# Side-chain replacements in a nanobody against an MqsR family toxin

The nanobody covered a largely helical surface on a Parabacteroides toxin of the MqsR family, part of a type II toxin-antitoxin system. Structures and changes in binding were all computed, and none was measured in the laboratory.

Target sequence: MATEDEVSQFLSQFQTKLTIFNIVFVDREKNRNALMELGITSNMRLEIIKNLVVEDYSHTITDNLLYGYGEMWVFGKDLNGEEIYIKISLGKANKSTICISFHKAEQKMAYPYKNN

Starting nanobody: QVQLQESGGGLVQAGGSLRLSCAASGRTDSIDISAWFRQTPGKEREFVAAINLVYGVTLYADSVKGRLTISRGNAKNTVSLQMNVLKPDDTAVYYCAAASLKYVGRFQYWGQGTQVTVSS

Computed backbone of the complex, before any changes:
Amino acid sequence: MATEDEVSQFLSQFQTKLTIFNIVFVDREKNRNALMELGITSNMRLEIIKNLVVEDYSHTITDNLLYGYGEMWVFGKDLNGEEIYIKISLGKANKSTICISFHKAEQKMAYPYKNN
Amino acid sequence: QVQLQESGGGLVQAGGSLRLSCAASGRTDSIDISAWFRQTPGKEREFVAAINLVYGVTLYADSVKGRLTISRGNAKNTVSLQMNVLKPDDTAVYYCAAASLKYVGRFQYWGQGTQVTVSS
Repeated sequence: MATEDEVSQFLSQFQTKLTIFNIVFVDREKNRNALMELGITSNMRLEIIKNLVVEDYSHTITDNLLYGYGEMWVFGKDLNGEEIYIKISLGKANKSTICISFHKAEQKMAYPYKNN
Repeated sequence: QVQLQESGGGLVQAGGSLRLSCAASGRTDSIDISAWFRQTPGKEREFVAAINLVYGVTLYADSVKGRLTISRGNAKNTVSLQMNVLKPDDTAVYYCAAASLKYVGRFQYWGQGTQVTVSS
């Protein structure tokens, strides 16, 4: 589990890369369906991701090299009473950032740094 | 509302060094990221290096990693690109760019560019 400082460092790197290289959303049915189910646009989704903070952090998942994402960072956000599961990665050097998952959470999420 | 001015370009022998500077004026409090891009005629502008001025995070293109260093300059509202072990392939017009973190995938402000020429 990443420390609070490591999450802060990740977010600053992610936000920096997002501004320079943009973001790619993995094309999955759950991700496609999520925008309609949540009643939001793709621009609103992007704004939610841009504004992630350390308190939104849940956990980090190590990719086993099958997809080449490296570490995958999981965040949660409340949107109008719905808990949203967000999984993002820095991606490869000089390439876009990646949103691997953006959809309604299927289980209640833990937030180790919320209200600290 | 922000003006960017590059300086420090010129002609240098392969293996040599140059230091580029970018001075920002105007509403500089809206700048969160400063970056360098470069372009050769007939090719797309390519990313070289960036610095997040809020947190100090730096990013580099693979082609320049270990040879070029972006940092805050000594003068207020400046950033520098220290260029070492220069190669003929580094020959390009170098552009300073600036962005706010509120935008994604684009820079809002660009300088006019400074020519760097590396002779073999």

Numbering is sequential along each chain. CDR1 and CDR2 lay against the target helix around Thr16, while CDR3 met Leu18 to Ile20 and reached Lys50. Each step was compared with the reference, the best design so far. Replaced residues are always the binder's, and their contact partners the target's.

## 1. Position 107

Phenylalanine 107, which rested on target Ile20 from CDR3, was changed to leucine. The replacement was a large predicted gain for binding and became the reference. Leu107 kept that contact, although binder Phe47 lost its own with Ile20. The smaller hydrophobic side chain may have fitted more easily.

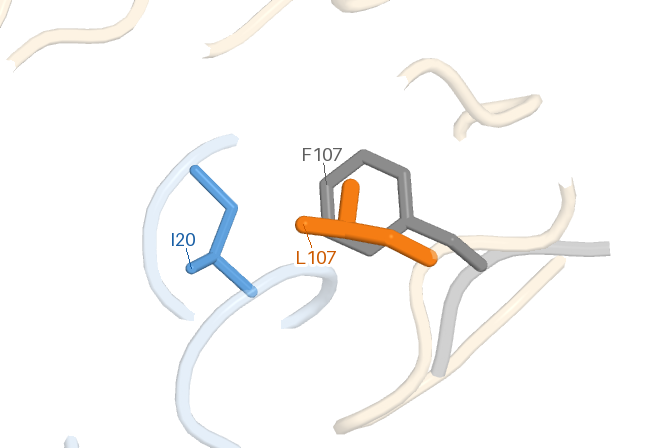
Phenylalanine 107 to leucine is shown beside Ile20, with the old side chain gray, the new one orange and target residues blue. Only one of the repeated predictions is pictured each time, with dashes for its possible hydrogen bonds; the text goes by what most predictions agree on, which may be fewer bonds.

## 2. Position 104

Valine 104 in CDR3, nestled among target Leu18, Asn22, Leu46 and Lys50, was changed to glutamate. The variant was predicted to bind far more loosely than the reference. Glu104 only grazed Glu47 and Lys50, and binder Lys102 lost its backbone hydrogen bond to Lys50. A charge probably suited this partly hydrophobic site poorly.

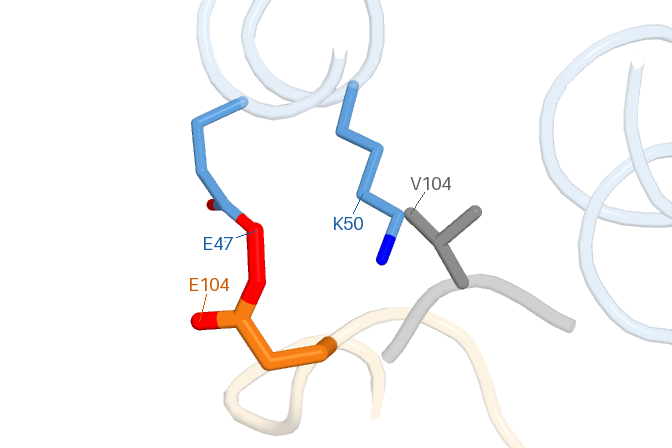
Valine 104 to glutamate is shown near target Glu47 and Lys50, with the old binder laid onto the new pose.

## 3. Positions 33, 57 and 101

This step changed isoleucine 33 to lysine, valine 57 to glutamine and leucine 101 to glutamine. Ile33 had touched target Thr16, Thr19 and Ile20; Val57, Ser12 and Gln13; and Leu101, Gln15. Afterwards, predicted affinity was much lower. Lys33 traded Ile20 for Gln15, Gln57 hydrogen-bonded to Ser12, and Gln101 made only glancing contact. Lost hydrophobic packing was a plausible cause, though no replacement was isolated.

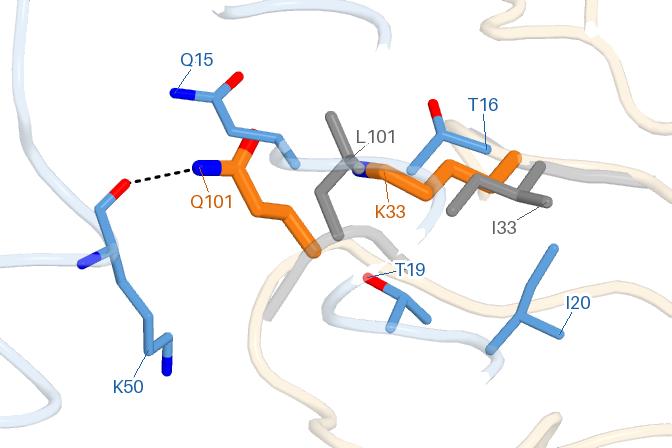
Isoleucine 33 to lysine and leucine 101 to glutamine are shown with target Gln15, Thr16, Thr19, Ile20 and Lys50.

## 4. Positions 33, 103 and 107

The replacements were isoleucine 33 to leucine, tyrosine 103 to phenylalanine and leucine 107 to proline. Ile33 and Leu107 had both met target Ile20, and the Tyr103 backbone had hydrogen-bonded to Thr19. The variant showed far poorer predicted binding. Leu33 and Phe103 preserved the earlier contacts, but Pro107 hardly reached Ile20. Proline may also have strained the loop.

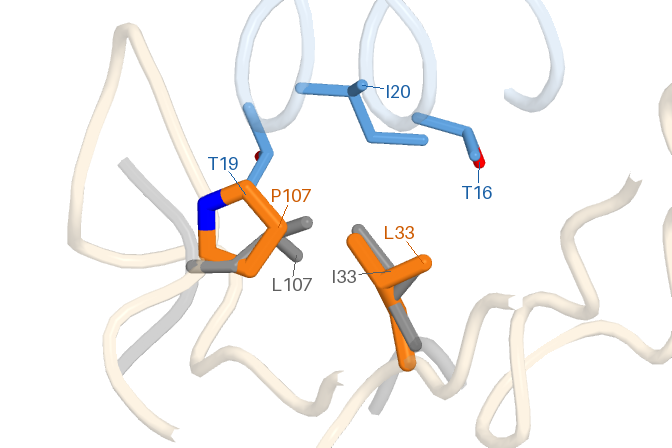
Isoleucine 33 to leucine and leucine 107 to proline are shown with target Thr16, Thr19 and Ile20.

## 5. Positions 100, 101 and 104

Three CDR3 replacements were combined: serine 100 to alanine, leucine 101 to lysine and valine 104 to threonine. Ser100 had brushed target Thr19, Leu101 had lain on Gln15, and Val104 had occupied the Leu18–Leu46 site. The combination was a large predicted loss. Ala100 and Lys101 had no lasting contacts, and Thr104 left its site much as glutamate had, again suggesting that polarity was unwelcome there.

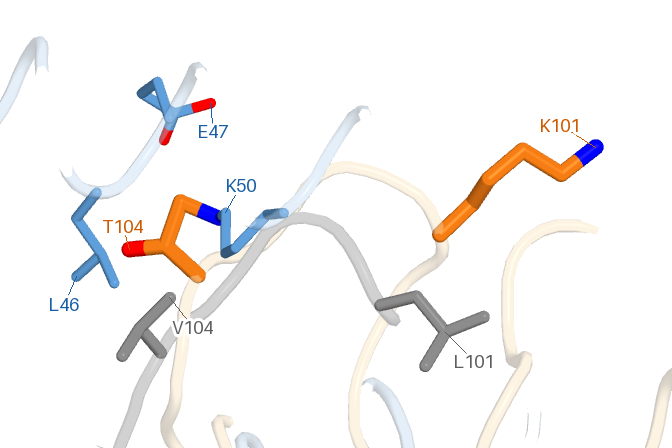
Valine 104 to threonine and leucine 101 to lysine are shown near target Leu46, Glu47 and Lys50, with the old binder laid onto the new pose.

## 6. Positions 58 and 99

This step changed threonine 58 to leucine and alanine 99 to threonine. Thr58, in CDR2, had no regular partner, and Ala99 skimmed target Thr19. The variant was predicted to bind more tightly, and both replacements were carried forward. Neither gained a contact, although binder Val57 now reached Thr16 and Leu107 no longer rested on Ile20. The contacts did not explain the gain.

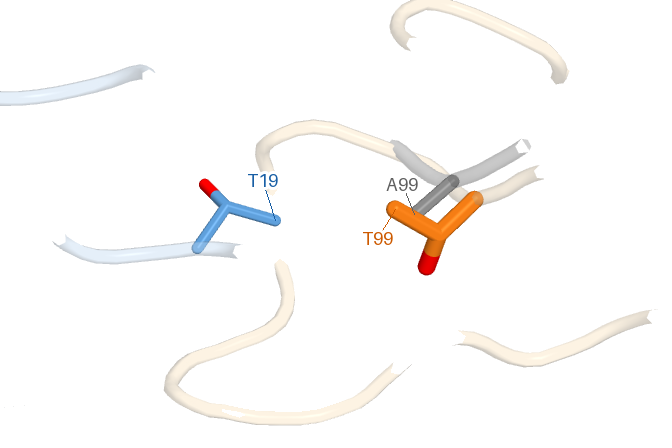
Alanine 99 to threonine is shown beside target Thr19.

## 7. Positions 59, 100 and 101

The replacements were leucine 59 to isoleucine, serine 100 to leucine and leucine 101 to phenylalanine. Leu59 had lain across target Thr16 and Lys17, while the other two were peripheral. After these changes, predicted affinity was lower. Ile59 touched the helix only lightly, Leu100 and Phe101 found no stable partners, and binder Lys102 and Tyr103 lost backbone hydrogen bonds. Altered side-chain shapes may have unsettled both loops.

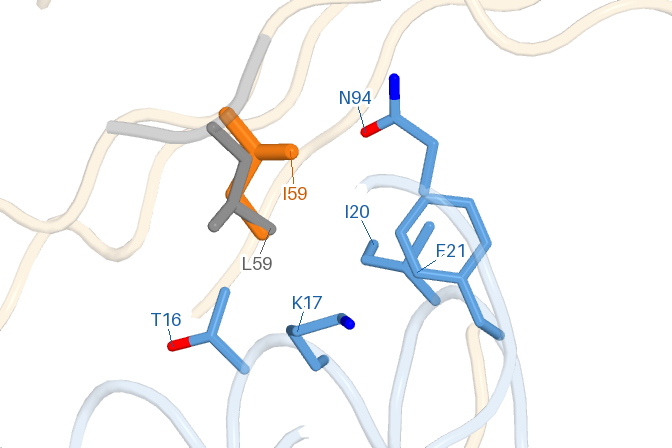
Leucine 59 to isoleucine is shown with target Thr16, Lys17, Ile20, Phe21 and Asn94.

## 8. Positions 57 and 105

This step changed valine 57 to threonine and glycine 105 to serine. Val57 had covered target Ser12, Gln13 and Thr16, and Gly105 had hydrogen-bonded, backbone to backbone, with Leu18 and Thr19. The variant showed much poorer predicted binding. Thr57 bonded to Ser12 but left Thr16, while Ser105 lost the backbone bonds and leaned on Lys50. Close backbone pairing may have left no room for a side chain.

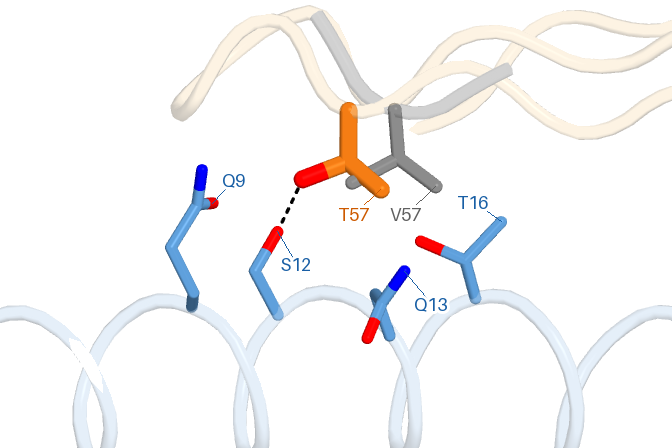
Valine 57 to threonine is shown with target Gln9, Ser12, Gln13 and Thr16.

## 9. Positions 50, 101 and 105

The replacements were alanine 50 to glycine, leucine 101 to isoleucine and glycine 105 to aspartate. Ala50 had grazed target Ile20, Leu101 was peripheral, and Gly105 had paired with the target backbone. Together they were a large predicted loss. The binder could not be placed reliably, so new contacts were unknown. Crowding at position 105 was one possible cause.

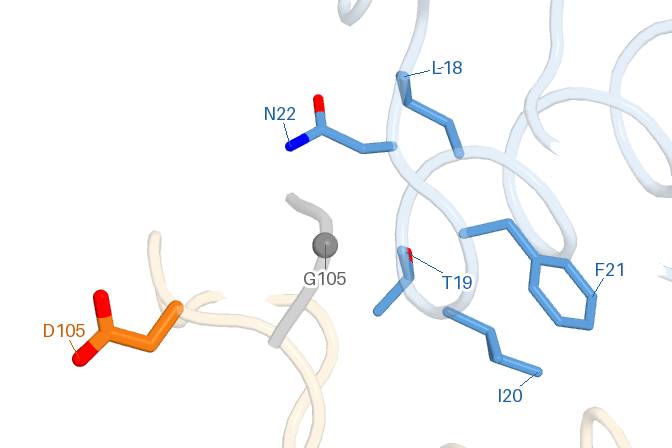
Glycine 105 to aspartate is shown near target Leu18 to Asn22, with the variant laid onto the earlier design's pose.

## 10. Positions 57 and 106

This step changed valine 57 to serine and arginine 106 to threonine. Val57 had spanned target Ser12 to Thr16, and the Arg106 backbone had bonded to that of Thr19. Binding was predicted to be looser than in the reference. Thr106 retained the backbone bond. Ser57 hydrogen-bonded to Ser12 but lost Gln13 and Thr16, suggesting that this bond was a poor substitute for packing.

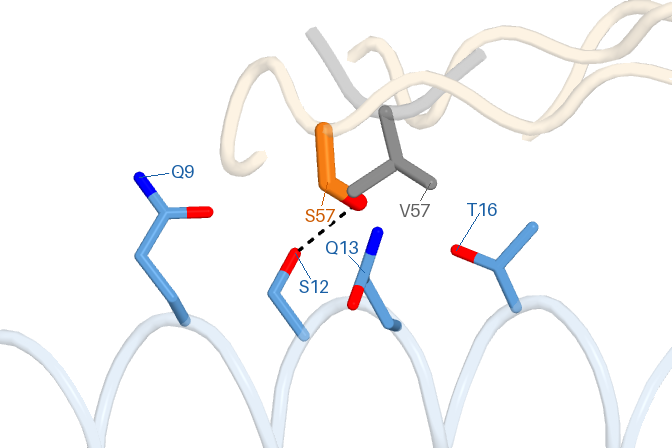
Valine 57 to serine is shown with target Gln9, Ser12, Gln13 and Thr16.

## 11. Positions 50, 101 and 103

The replacements were alanine 50 to arginine, leucine 101 to alanine and tyrosine 103 to glycine. Ala50 and Leu101 had made faint contacts, and the Tyr103 backbone had bonded to target Thr19. Afterwards, predicted affinity was far lower. No dependable pose emerged. Arginine may have crowded Ile20, or glycine may have loosened CDR3.

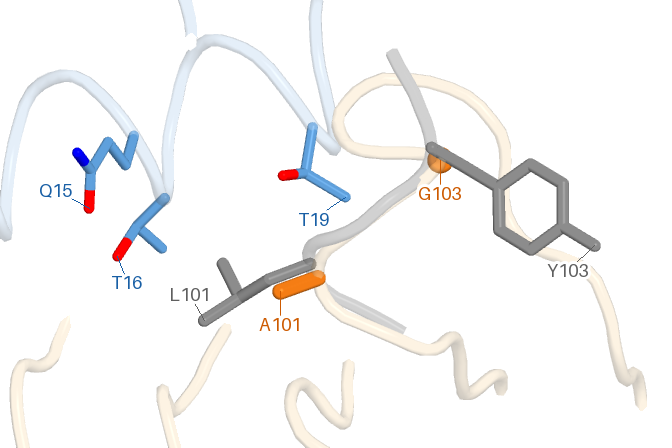
Leucine 101 to alanine and tyrosine 103 to glycine are shown near target Gln15, Thr16 and Thr19, with the variant laid onto the earlier design's pose.

## 12. Position 59

Leucine 59, the CDR2 residue on target Thr16 and Lys17, was changed to asparagine. This variant showed far poorer predicted binding. Asn59 only skimmed the helix, and binder Asn52 and Val57 also stopped packing against Thr16. Leucine's nonpolar surface apparently helped to seat the whole loop.

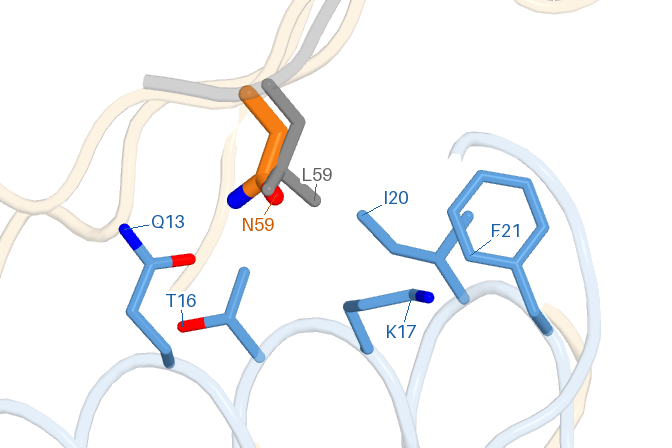
Leucine 59 to asparagine is shown with target Gln13, Thr16, Lys17, Ile20 and Phe21.

## 13. Positions 50, 57 and 104

This step changed alanine 50 to isoleucine, valine 57 to leucine and valine 104 to methionine. The old residues had sat near target Ile20, on Ser12 to Thr16, and in the Leu18–Leu46 site, respectively. The set was a large predicted loss. The pose was too uncertain to assign contacts. All three side chains grew, so overpacking was plausible.

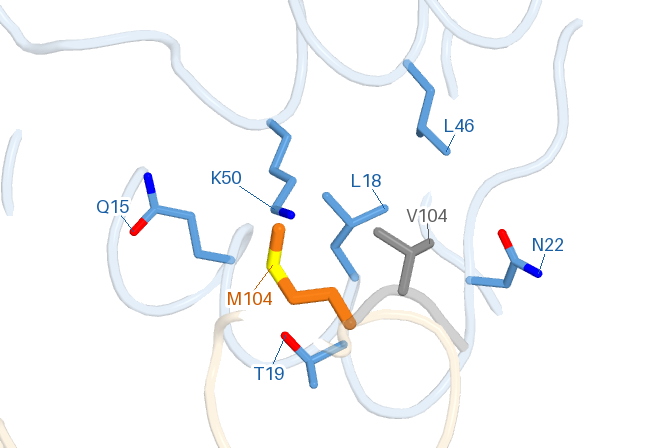
Valine 104 to methionine is shown near target Leu18, Asn22, Leu46 and Lys50, with the variant laid onto the earlier design's pose.

## 14. Position 55

Tyrosine 55 in CDR2, which lay against target Ser12, was changed to leucine. Binding was predicted to be about on par with the reference, which was retained. Leu55 touched Ser12 and Gln15, so the aromatic ring seemed dispensable in this design.

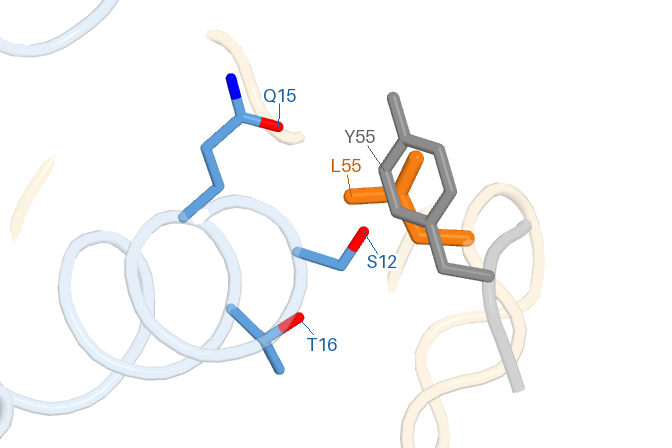
Tyrosine 55 to leucine is shown with target Ser12, Gln15 and Thr16.

## 15. Positions 34, 100 and 101

The replacements were serine 34 to threonine, serine 100 to asparagine and leucine 101 to methionine. Ser34, in CDR1, had no consistent partner, and the other two lightly touched the target around Thr19. After these changes, predicted affinity was higher, and all three entered the reference. The new residues stayed marginal, but binder Tyr55 gained a hydrogen bond to Gln15 while Tyr103 lost its bond to Thr19. The benefit may have been indirect.

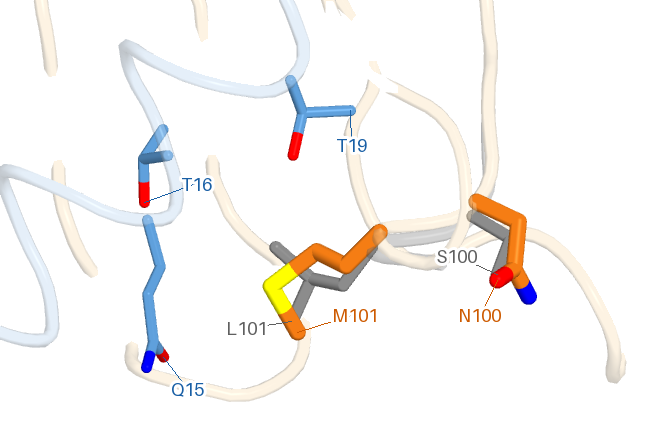
Leucine 101 to methionine and serine 100 to asparagine are shown with target Gln15, Thr16 and Thr19.

## 16. Position 52

Asparagine 52 in CDR2, which both packed against and hydrogen-bonded to target Thr16, was changed to lysine. The variant showed much poorer predicted binding. Lys52 moved to Ser12, and the hydrogen bonds of binder Tyr55 and Lys102 disappeared. The long, charged side chain probably could not reproduce asparagine's close fit.

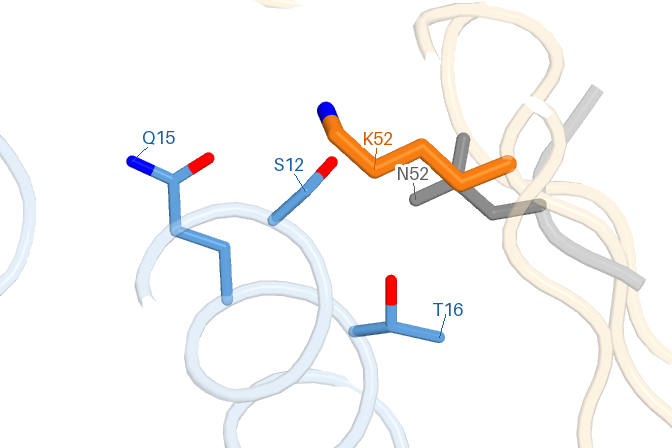
Asparagine 52 to lysine is shown with target Ser12, Gln15 and Thr16.

## 17. Positions 52 and 103

This step changed asparagine 52 to aspartate and tyrosine 103 to tryptophan. Asn52 had bonded to target Thr16, and Tyr103 had just reached Thr19. The pair was a large predicted loss. Both contacts persisted, but binder Tyr55 lost its bond to Gln15. Added charge or bulk may have been costly, though the contacts explained little.

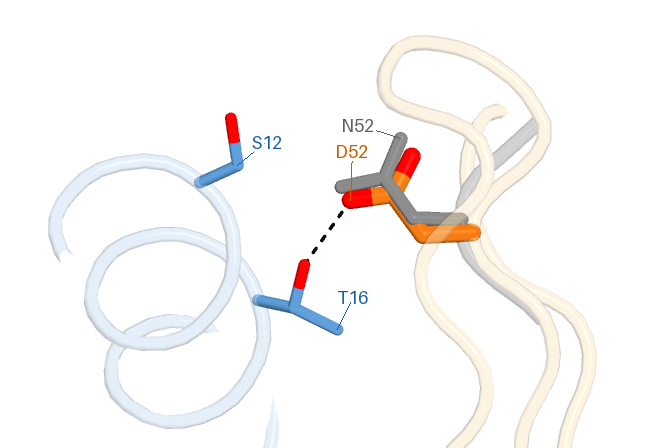
Asparagine 52 to aspartate is shown with target Ser12 and Thr16.

## What the predictions favored

The best design came from step 15 and carried Thr34, Leu58, Thr99, Asn100, Met101 and Leu107. It was predicted to bind far better than the starting nanobody, with a confidently modelled interface.

Final nanobody: QVQLQESGGGLVQAGGSLRLSCAASGRTDSIDITAWFRQTPGKEREFVAAINLVYGVLLYADSVKGRLTISRGNAKNTVSLQMNVLKPDDTAVYYCAATNMKYVGRLQYWGQGTQVTVSS

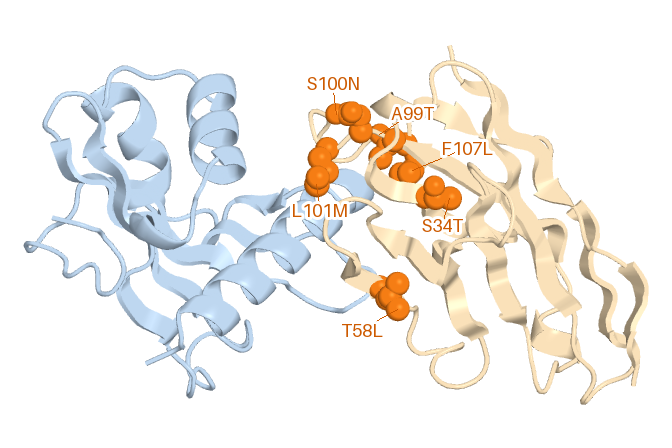
The final complex is shown with the target pale blue, the binder pale orange and side chains that differ from the start as orange spheres.

The predictions favored compact hydrophobic side chains along the target helix, at binder Ile33, Val57 and Leu59, with neutral Asn52 hydrogen-bonded to target Thr16. In CDR3, they favored Val104 against target Leu18 and Leu46, glycine at 105, and backbone bonds from binder residues 102, 105 and 106. Leucine was preferred to phenylalanine at 107, position 55 tolerated leucine, and the later gains came from the interface's margins.

Single replacements argued against glutamate at 104, asparagine at 59 and lysine at 52. Evidence from combined replacements was less certain, but it disfavored polar residues at 57, any side chain at 105, proline at 107 and changes to the binder's Ala50.